The target was UDP-N-acetylglucosamine 2-epimerase from a hydrothermal vent metagenome, possibly a single domain of it.

Target sequence: MLGPVRQEVLSGYSNKSKFDKLNTKLKYFEDTQIVDDDYVQAATFSNTCRSKGVQGSHIDFLICAVAFRLKSEIFTTDNDFSYYEKHIPIQLFKM

Starting antibody Fv, with heavy (HC) and light (LC) chains each numbered sequentially: VH: EVKLEESGGGLVQPGGSMKLSCAASGFDVSRSFMDWVRQSPEKGLEWVAEIRRLTNEIAIHYAESVKGRFTVSRDDSKSSVYLQMNSLRAEDTGIYYCSGNLFDYWGQGTLVTVSA VL: QVVLTQSPGIMSASPGEKVTITCSASSSNGLIYWFQQKPGTSPKLWIYSIFYKASGVPARFRGSGSGTSYSLTISRMEAEDAATYYCQQLKDGLRTFGGGTKLEIK

Predicted structure:
Amino acid sequence: MLGPVRQEVLSGYSNKSKFDKLNTKLKYFEDTQIVDDDYVQAATFSNTCRSKGVQGSHIDFLICAVAFRLKSEIFTTDNDFSYYEKHIPIQLFKM
Amino acid sequence: EVKLEESGGGLVQPGGSMKLSCAASGFDVSRSFMDWVRQSPEKGLEWVAEIRRLTNEIAIHYAESVKGRFTVSRDDSKSSVYLQMNSLRAEDTGIYYCSGNLFDYWGQGTLVTVSA
Amino acid sequence: QVVLTQSPGIMSASPGEKVTITCSASSSNGLIYWFQQKPGTSPKLWIYSIFYKASGVPARFRGSGSGTSYSLTISRMEAEDAATYYCQQLKDGLRTFGGGTKLEIK
Repeated sequence: MLGPVRQEVLSGYSNKSKFDKLNTKLKYFEDTQIVDDDYVQAATFSNTCRSKGVQGSHIDFLICAVAFRLKSEIFTTDNDFSYYEKHIPIQLFKM
Repeated sequence: EVKLEESGGGLVQPGGSMKLSCAASGFDVSRSFMDWVRQSPEKGLEWVAEIRRLTNEIAIHYAESVKGRFTVSRDDSKSSVYLQMNSLRAEDTGIYYCSGNLFDYWGQGTLVTVSA
Repeated sequence: QVVLTQSPGIMSASPGEKVTITCSASSSNGLIYWFQQKPGTSPKLWIYSIFYKASGVPARFRGSGSGTSYSLTISRMEAEDAATYYCQQLKDGLRTFGGGTKLEIK
């Protein structure tokens, strides 16, 4: 198993619209391969967070599942991930 | 090479106290999930405690059976995790393992015997 | 209050035989891990979060399940697979181990 690998979700220096935020998140996957089990894992993470009153997008939980599989940190400016990490075993990059 | 080494186990009377240490090398303890797991013939494997860093806080969880009696802590400058055990009971007897990086790494364990 | 029930408690399998070990949880929406332990050694992480194989785990192992029912499957038993296997559920920051399944080669 690889040690921790920092993953960057390039937010850029602007989150001016919903489209730009989504496009930035989709770019995370350009550098990583998604496996079929990641979709099931993302659903499990979503259910876990929802049972605690924390909702998020499908792409957010897919990012969480891939990062969890790779044992890597998530680098993001999206504060929603700080709520996810309280309930699922992801790691966020700290500066 | 990753290494975890537990120490501090031994014989203690019921009601007594003991502190276990886990010295780590080869990975960054401060960025890892660190857990204590114990094992006995009667109960098998039993998770005891977790310590990990979140964005804005340090998260610590305890098994209900040890809550209020055990305290997990860490010293990042020494790459070490500790388990302070107070008010020990016979059912706390077992081999105590330190585990790191979400159970990727395990020490060899240290034996704790709680007996009158 | 989570209870994990592993079944069977002990089993034997011949080389090449398919093996299925089950783990039943009293509560859903948890994450299931699997551990392998051989006598005189520390446990090893085998499957993490239902599906993912830990480093070095042979391709013949597969984790599966959902809700309250989970399985660890060996497609073709080998002698080195003889060990005790434990499931563990992570839910609400708490972890609970099952009682273990001892798998013997025959």

Every structure and binding outcome described here was predicted by computation, and none was measured.

## Variant 1: HC Leu54Phe and LC Tyr52Arg

Together, HC Leu54Phe and LC Tyr52Arg were predicted to impair binding severely, and the starting design remained the parent sequence. HC Leu54, in CDR-H2, had rested against target Glu85 and Lys86. LC Tyr52, in CDR-L2, had hydrogen-bonded to target Asp38 and lain against Gln41, Phe68 and Arg69. The variant could not be placed reliably on the target, so its contacts were unknown, and neither substitution could be singled out.

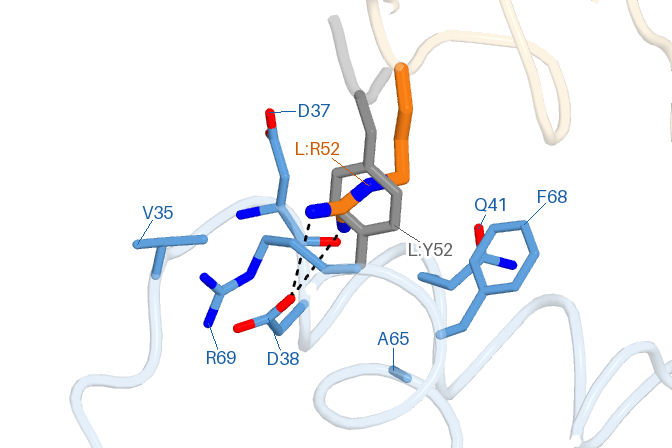
LC Tyr52Arg is shown near target Asp38, Gln41, Phe68 and Arg69, with the old side chain gray, the new one orange and target residues blue. Only one of the repeated predictions is pictured each time, with dashes for its possible hydrogen bonds; the text counts only contacts that most of the models share.

## Variant 2: HC Phe33Thr and LC Ser49Val

Predicted binding was far weaker with HC Phe33Thr and LC Ser49Val, and no dependable model of the complex emerged. In CDR-H1, HC Phe33 had covered target Pro89 and Gln91, a surface that threonine is probably too small to span. In CDR-L2, LC Ser49 had touched target Phe68 and hydrogen-bonded to Gln41, a bond that a valine side chain cannot make. Either loss could have been responsible.

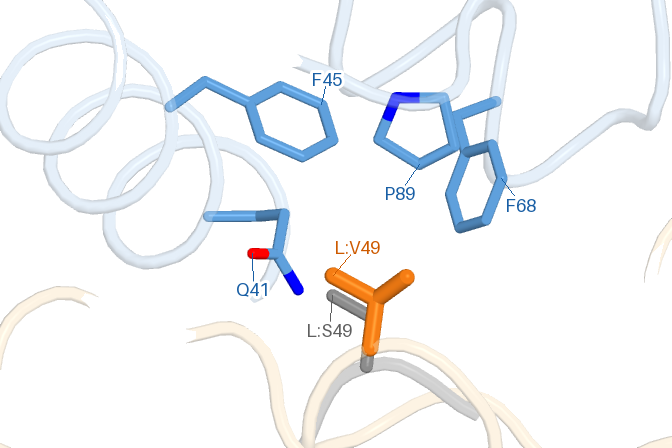
LC Ser49Val is shown with target Gln41, Phe45, Phe68 and Pro89.

## Variant 3: LC Tyr48Glu

The framework substitution LC Tyr48Glu was predicted to be harmless, but offered no gain and was not kept. The tyrosine had contacted target Phe68 and Lys71 and hydrogen-bonded to the Arg69 backbone. Glutamate still reached Phe68 and formed a salt bridge with Lys71, which plausibly compensated for the lost ring and hydrogen bond.

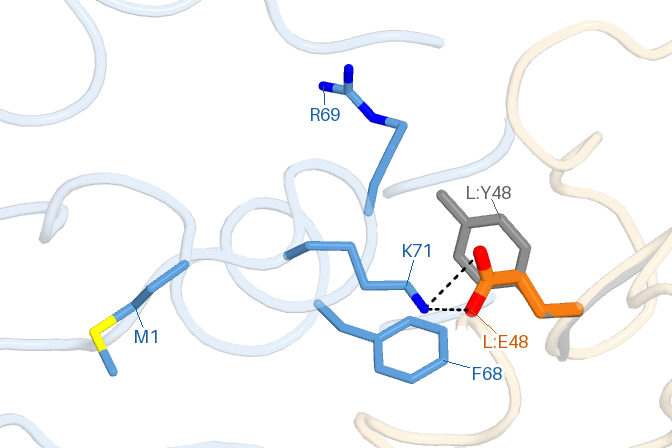
LC Tyr48Glu is shown with target Phe68, Arg69 and Lys71.

## Variant 4: LC Tyr52Arg

On its own, LC Tyr52Arg was computed to be highly unfavorable, and the binding geometry was again uncertain. This substitution was therefore sufficient to account for variant 1, leaving the effect of HC Leu54Phe unknown. Although arginine might have paired with target Asp38, it removed the ring lying against Gln41, Phe68 and Arg69 and may have been repelled by Arg69.

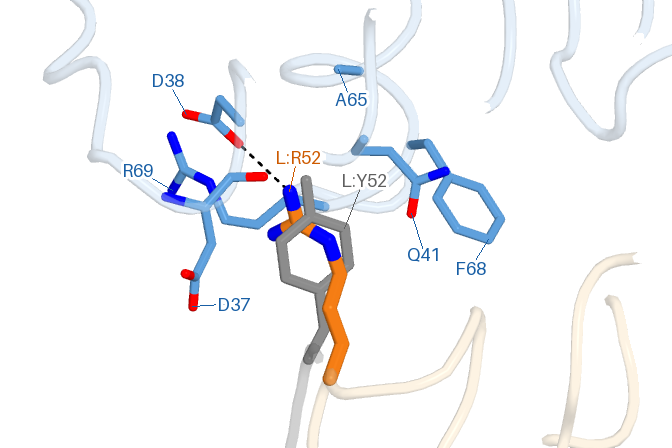
LC Tyr52Arg is shown with target Asp37, Asp38, Gln41, Phe68 and Arg69.

## Variant 5: LC Leu31Met

LC Leu31Met, in CDR-L1, was predicted to improve binding, and this variant became the parent sequence. Both leucine and methionine sat against target Phe45 and Pro89, so no new partner explained the gain. The longer, unbranched methionine may have fitted this nonpolar patch more closely.

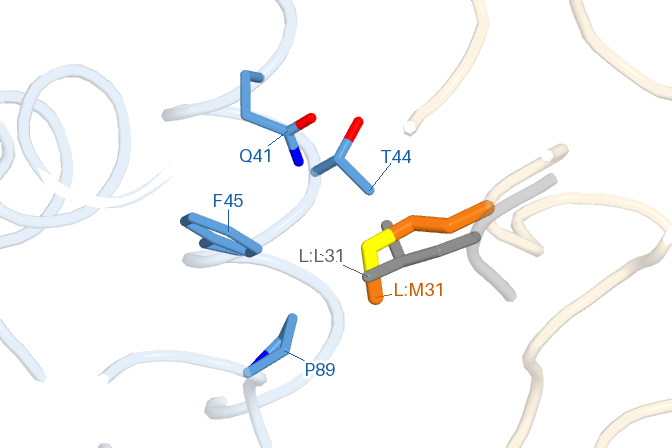
LC Leu31Met is shown with target Gln41, Thr44, Phe45 and Pro89.

## Variant 6: HC Ser32Pro and LC Phe51Tyr

HC Ser32Pro with LC Phe51Tyr left predicted binding essentially unchanged, and neither was retained. HC position 32, in CDR-H1, only grazed target Gln91 with either residue. In CDR-L2, the tyrosine ring met target Asp37 and Val40 just as phenylalanine had. Elsewhere, HC Asn101 gained a hydrogen bond to target Gln91 and HC Leu102 settled against Pro89, while HC Arg53 lost contact with Lys94.

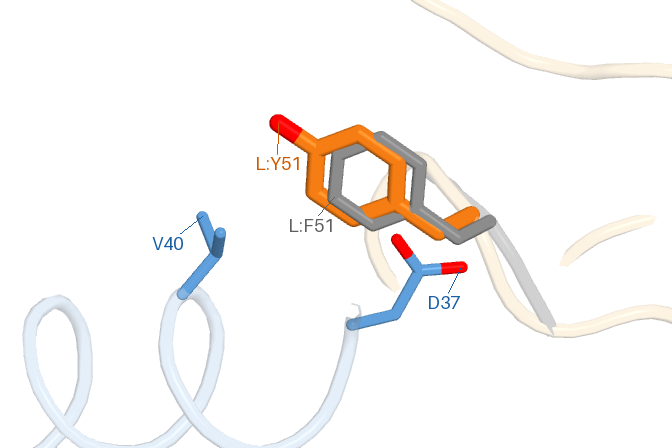
LC Phe51Tyr is shown with target Asp37 and Val40.

## Variant 7: LC Tyr52Asp

LC Tyr52Asp was predicted to destabilize the complex greatly, leaving no trustworthy arrangement to inspect. Aspartate would have placed a negative charge near target Asp37 and Asp38. Because both charges had now fared badly here, the likeliest shared cause was loss of the tyrosine, which combined broad packing with a hydrogen bond to Asp38.

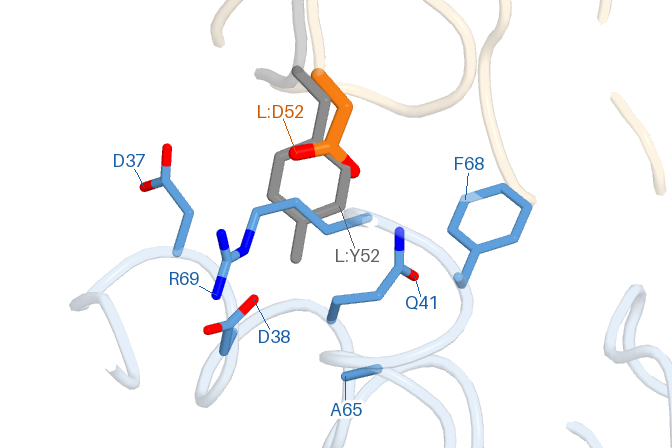
LC Tyr52Asp is shown with target Asp37, Asp38, Gln41, Phe68 and Arg69.

## Variant 8: HC Arg31His and LC Ser49Leu

The combination of HC Arg31His and LC Ser49Leu was predicted to be very harmful, and its position on the target was unresolved. HC Arg31, in CDR-H1, had formed a salt bridge with target Glu73, hydrogen-bonded to Gln91 and the Lys94 backbone, and touched Phe93. Histidine, shorter and mostly neutral, was unlikely to preserve that network. Leucine at LC position 49, like valine earlier, removed the hydroxyl that bonded to target Gln41. Neither replacement of this serine was tested alone, so its importance remained an inference.

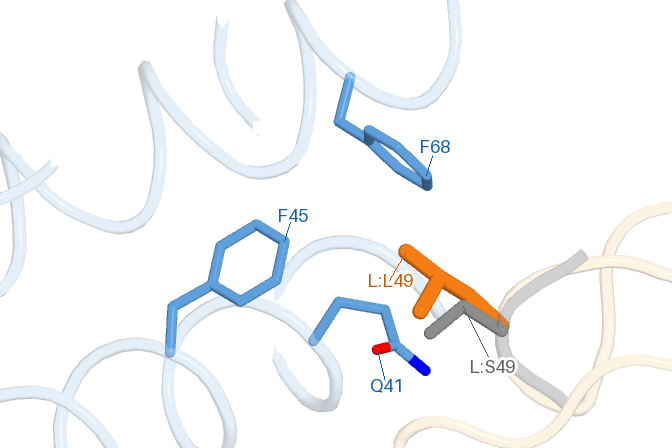
LC Ser49Leu is shown with target Gln41, Phe45 and Phe68.

## Variant 9: LC Tyr33Glu and LC Phe51Arg

Predicted binding was weaker with LC Tyr33Glu and LC Phe51Arg. In CDR-L1, LC Tyr33 had lightly touched target Phe68 and Pro89, whereas glutamate brushed only Phe68. The arginine formed a salt bridge with target Asp37 but gave up the contact with Val40. LC Tyr52 also lost its packing against target Gln41 and Phe68, although LC Met31 reached Phe68. The new charge pair apparently did not repay the lost packing, and both substitutions were dropped.

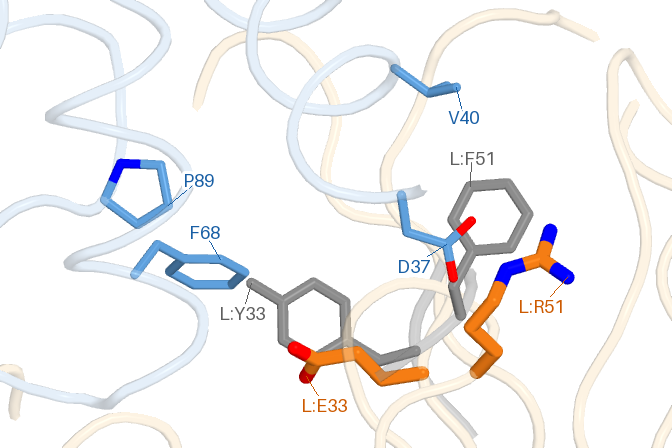
LC Phe51Arg and LC Tyr33Glu are shown with target Asp37, Val40, Phe68 and Pro89.

## Variant 10: HC Asn101Thr and LC Phe51Tyr

HC Asn101Thr together with LC Phe51Tyr was computed to be unfavorable. In CDR-H3, asparagine had been in marginal contact with target Lys71 and Gln91, and threonine kept only the former. LC Tyr51 again preserved the contacts with target Asp37 and Val40, and the HC Thr55 backbone gained a hydrogen bond to Lys94. These small changes did not explain the decline. Variant 6 had tolerated the tyrosine, which cast suspicion on HC Asn101Thr without isolating it.

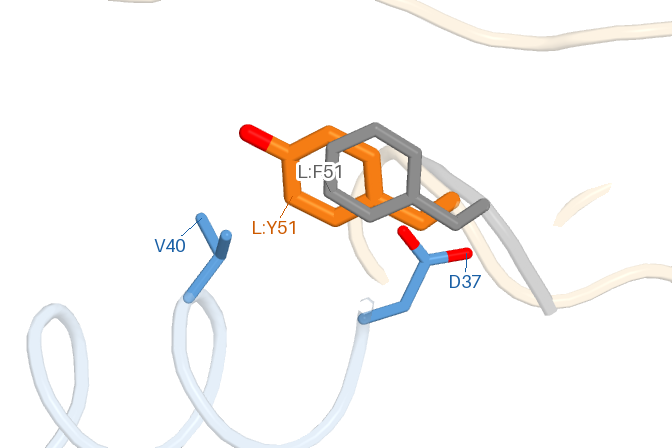
LC Phe51Tyr is shown beside target Asp37 and Val40.

## Variant 11: HC Thr55Tyr and HC Leu102Gln

With HC Thr55Tyr and HC Leu102Gln, predicted binding was far stronger, and both entered the parent sequence. In CDR-H2, tyrosine gave up the threonine side chain's hydrogen bond to target Glu85 but laid its ring against Leu92 and Lys94, while its backbone bonded to both Glu85 and Lys94. In CDR-H3, leucine had only skimmed target Phe68, Lys71 and Pro89, whereas glutamine hydrogen-bonded to the Pro89 backbone.

HC Arg53 also exchanged its contact with target Lys94 for a hydrogen bond to the Leu92 backbone, and LC Met31 and LC Leu90 gained packing against target Phe68 and Pro89, respectively. A firmer hold on the target loop from Pro89 to Lys94 probably underlay the gain, although the two contributions could not be separated.

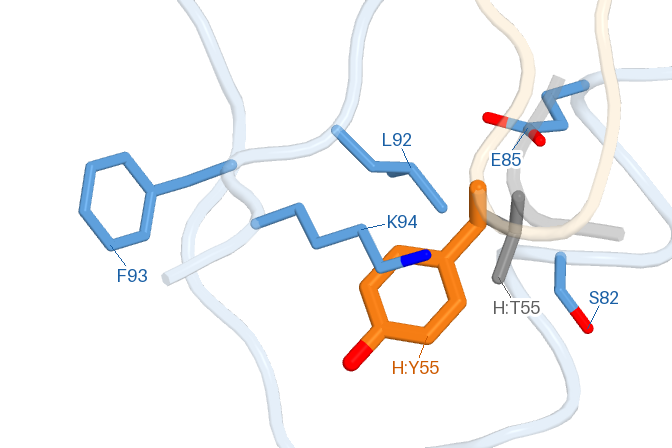
HC Thr55Tyr is shown with target Ser82, Glu85, Leu92, Phe93 and Lys94.

## Variant 12: LC Ile50Pro and LC Gly93Asn

LC Ile50Pro and LC Gly93Asn were jointly predicted to stabilize the complex, and both were carried forward. Neither original residue had made a consistent contact with the target. Proline, in CDR-L2, nestled against the helical target residues Val40 and Gln41, while LC Phe51 lost its packing with Val40 and LC Tyr52 with Gln41. Asparagine, in CDR-L3, hydrogen-bonded to the backbone of target Lys86. The gain could have come from either new contact, or from proline stiffening its loop.

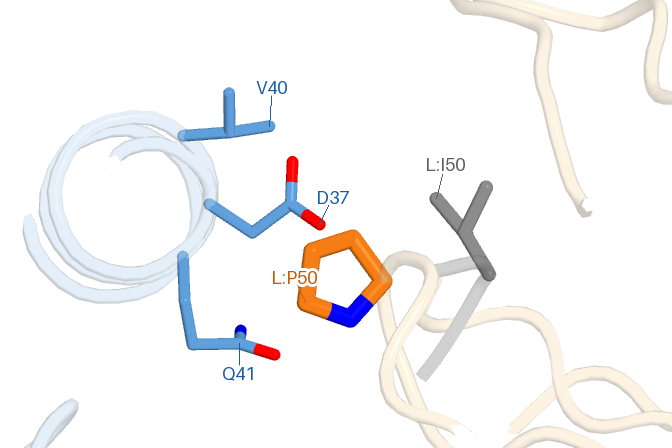
LC Ile50Pro is shown with target Asp37, Val40 and Gln41.

## Variant 13: HC Tyr55Trp

HC Tyr55Trp was computed to be neutral, and tyrosine stayed in the parent sequence. Tryptophan preserved the packing against target Leu92 and Lys94 and the backbone hydrogen bonds to Glu85 and Lys94, and additionally reached Ser82. The site appeared to accept either aromatic residue, with no benefit from the larger one.

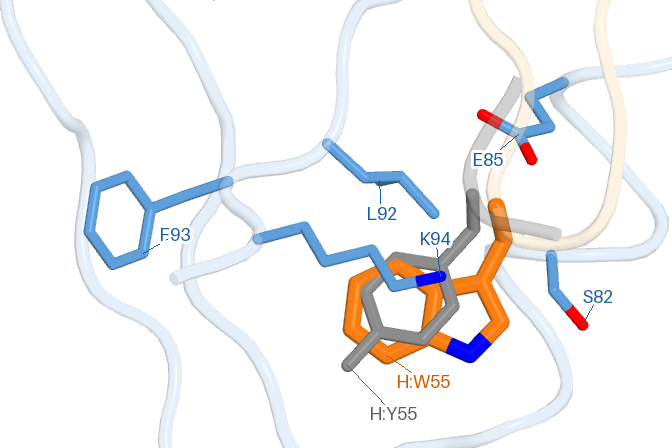
HC Tyr55Trp is shown with target Ser82, Glu85, Leu92 and Lys94.

## Variant 14: HC Tyr105Arg

Predicted binding was about the same after HC Tyr105Arg, which was not adopted. Neither residue at this CDR-H3 position engaged the target persistently, which probably explained why so large a chemical change mattered so little.

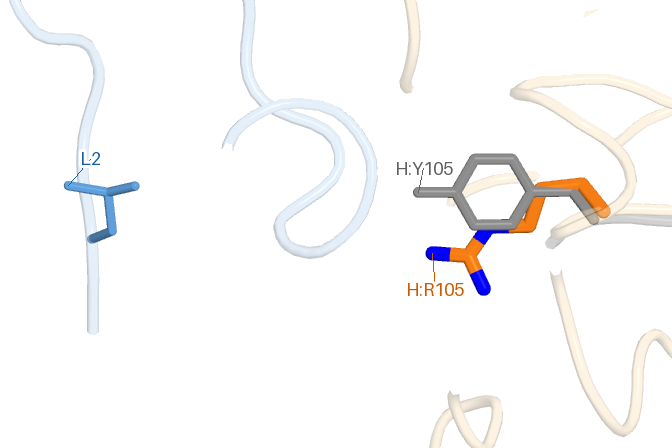
HC Tyr105Arg is shown with target Leu2.

## Variant 15: LC Gly30Arg

LC Gly30Arg, in CDR-L1, was predicted to be harmless but no better than the parent sequence. Arginine, like glycine, made only glancing contact with target Thr44. This peripheral position seemed to have room for a long side chain but no partner for its charge.

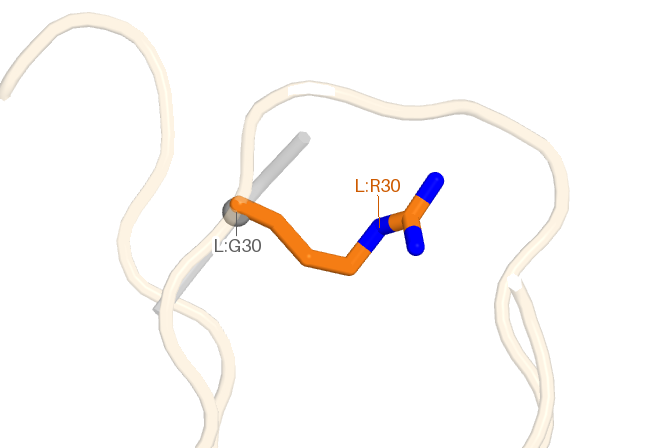
LC Gly30Arg is shown with no target residue close enough to be drawn.

## Variant 16: LC Gly30Ser and LC Asn93Leu

Combining LC Gly30Ser with LC Asn93Leu had no clear effect on predicted binding, and neither was kept. Serine remained at the fringe of target Thr44. Leucine traded the hydrogen bond to the target Lys86 backbone for packing against His87. Elsewhere, hydrogen bonds appeared from HC Arg52 to the target Ile88 backbone and from LC Asn29 to Thr48, and LC Pro50 reached Asp37. The bond to Lys86 thus seemed replaceable, at least alongside these gains.

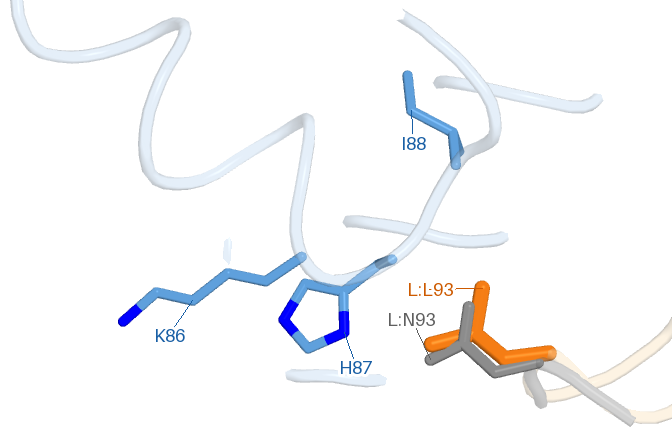
LC Asn93Leu is shown with target Lys86, His87 and Ile88.

## Variant 17: HC Leu54Asn and LC Pro50Asn

HC Leu54Asn and LC Pro50Asn were together predicted to impair binding. HC Asn54 still lay against target Glu85, but LC Asn50 made no lasting contact, and LC Phe51 and LC Tyr52 resumed their packing with Val40 and Gln41. Hydrogen bonds were lost from HC Arg31 and HC Tyr55 to target Lys94, and from HC Arg53 to the Leu92 backbone. Loss of the proline, a looser heavy-chain hold on the target loop, or both could have caused the decline.

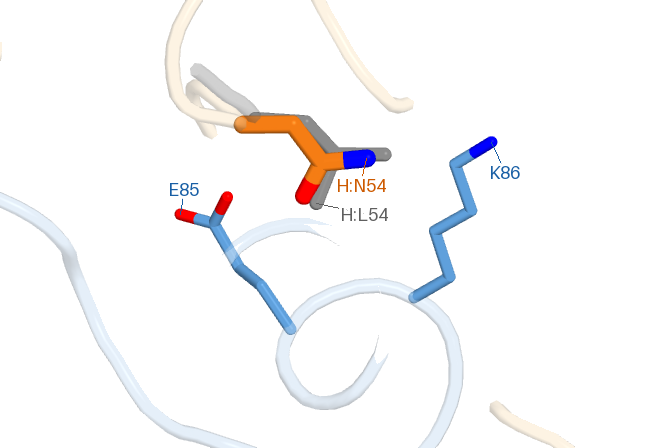
HC Leu54Asn is shown with target Glu85 and Lys86.

## Final design and target preferences

Variant 12 was the best design overall, with a confidently modelled interface and predicted binding far stronger than at the start. It carried HC Thr55Tyr, HC Leu102Gln, LC Leu31Met, LC Ile50Pro and LC Gly93Asn.

Final sequence: VH: EVKLEESGGGLVQPGGSMKLSCAASGFDVSRSFMDWVRQSPEKGLEWVAEIRRLYNEIAIHYAESVKGRFTVSRDDSKSSVYLQMNSLRAEDTGIYYCSGNQFDYWGQGTLVTVSA VL: QVVLTQSPGIMSASPGEKVTITCSASSSNGMIYWFQQKPGTSPKLWIYSPFYKASGVPARFRGSGSGTSYSLTISRMEAEDAATYYCQQLKDNLRTFGGGTKLEIK

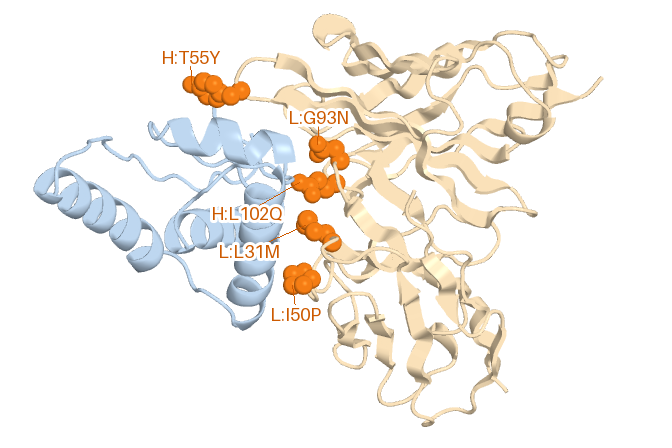
The whole final complex is shown with the target pale blue, the binder pale orange and the side chains that differ from the start as orange spheres.

On the target's helical face, the predictions favored close packing with a few well-placed hydroxyl groups. The clearest requirement was tyrosine at LC 52, against target Asp38, Phe68 and Arg69. Flexible, nonpolar methionine was preferred at LC 31, against target Phe45, Phe68 and Pro89. Evidence from paired substitutions also supported a small polar serine at LC 49 for target Gln41, proline at LC 50 for Val40 and Gln41, and an aromatic ring at LC 51 beside Asp37.

Along the target stretch from Glu85 to Lys94, the favored designs combined aromatic packing with hydrogen bonds to the target backbone. Phenylalanine at HC 33 covered Pro89 and Gln91, and tyrosine or tryptophan at HC 55 covered Leu92 and Lys94. HC Arg31, HC Arg52, HC Arg53 and HC Gln102 supplied the backbone bonds. Salt bridges joined HC Arg31 and HC Arg53 to target Glu73, HC Asp104 to Lys71, and LC Asp92 to Lys52, although none was tested in isolation.

The predictions tolerated the changes tried at HC 105 and at LC 30, 48 and 93. They argued most firmly against either charge at LC 52. More tentatively, they disfavored larger nonpolar residues at LC 49, shorter side chains at HC 31 and 33, and exchanging the rings at LC 33 and 51 for charged residues.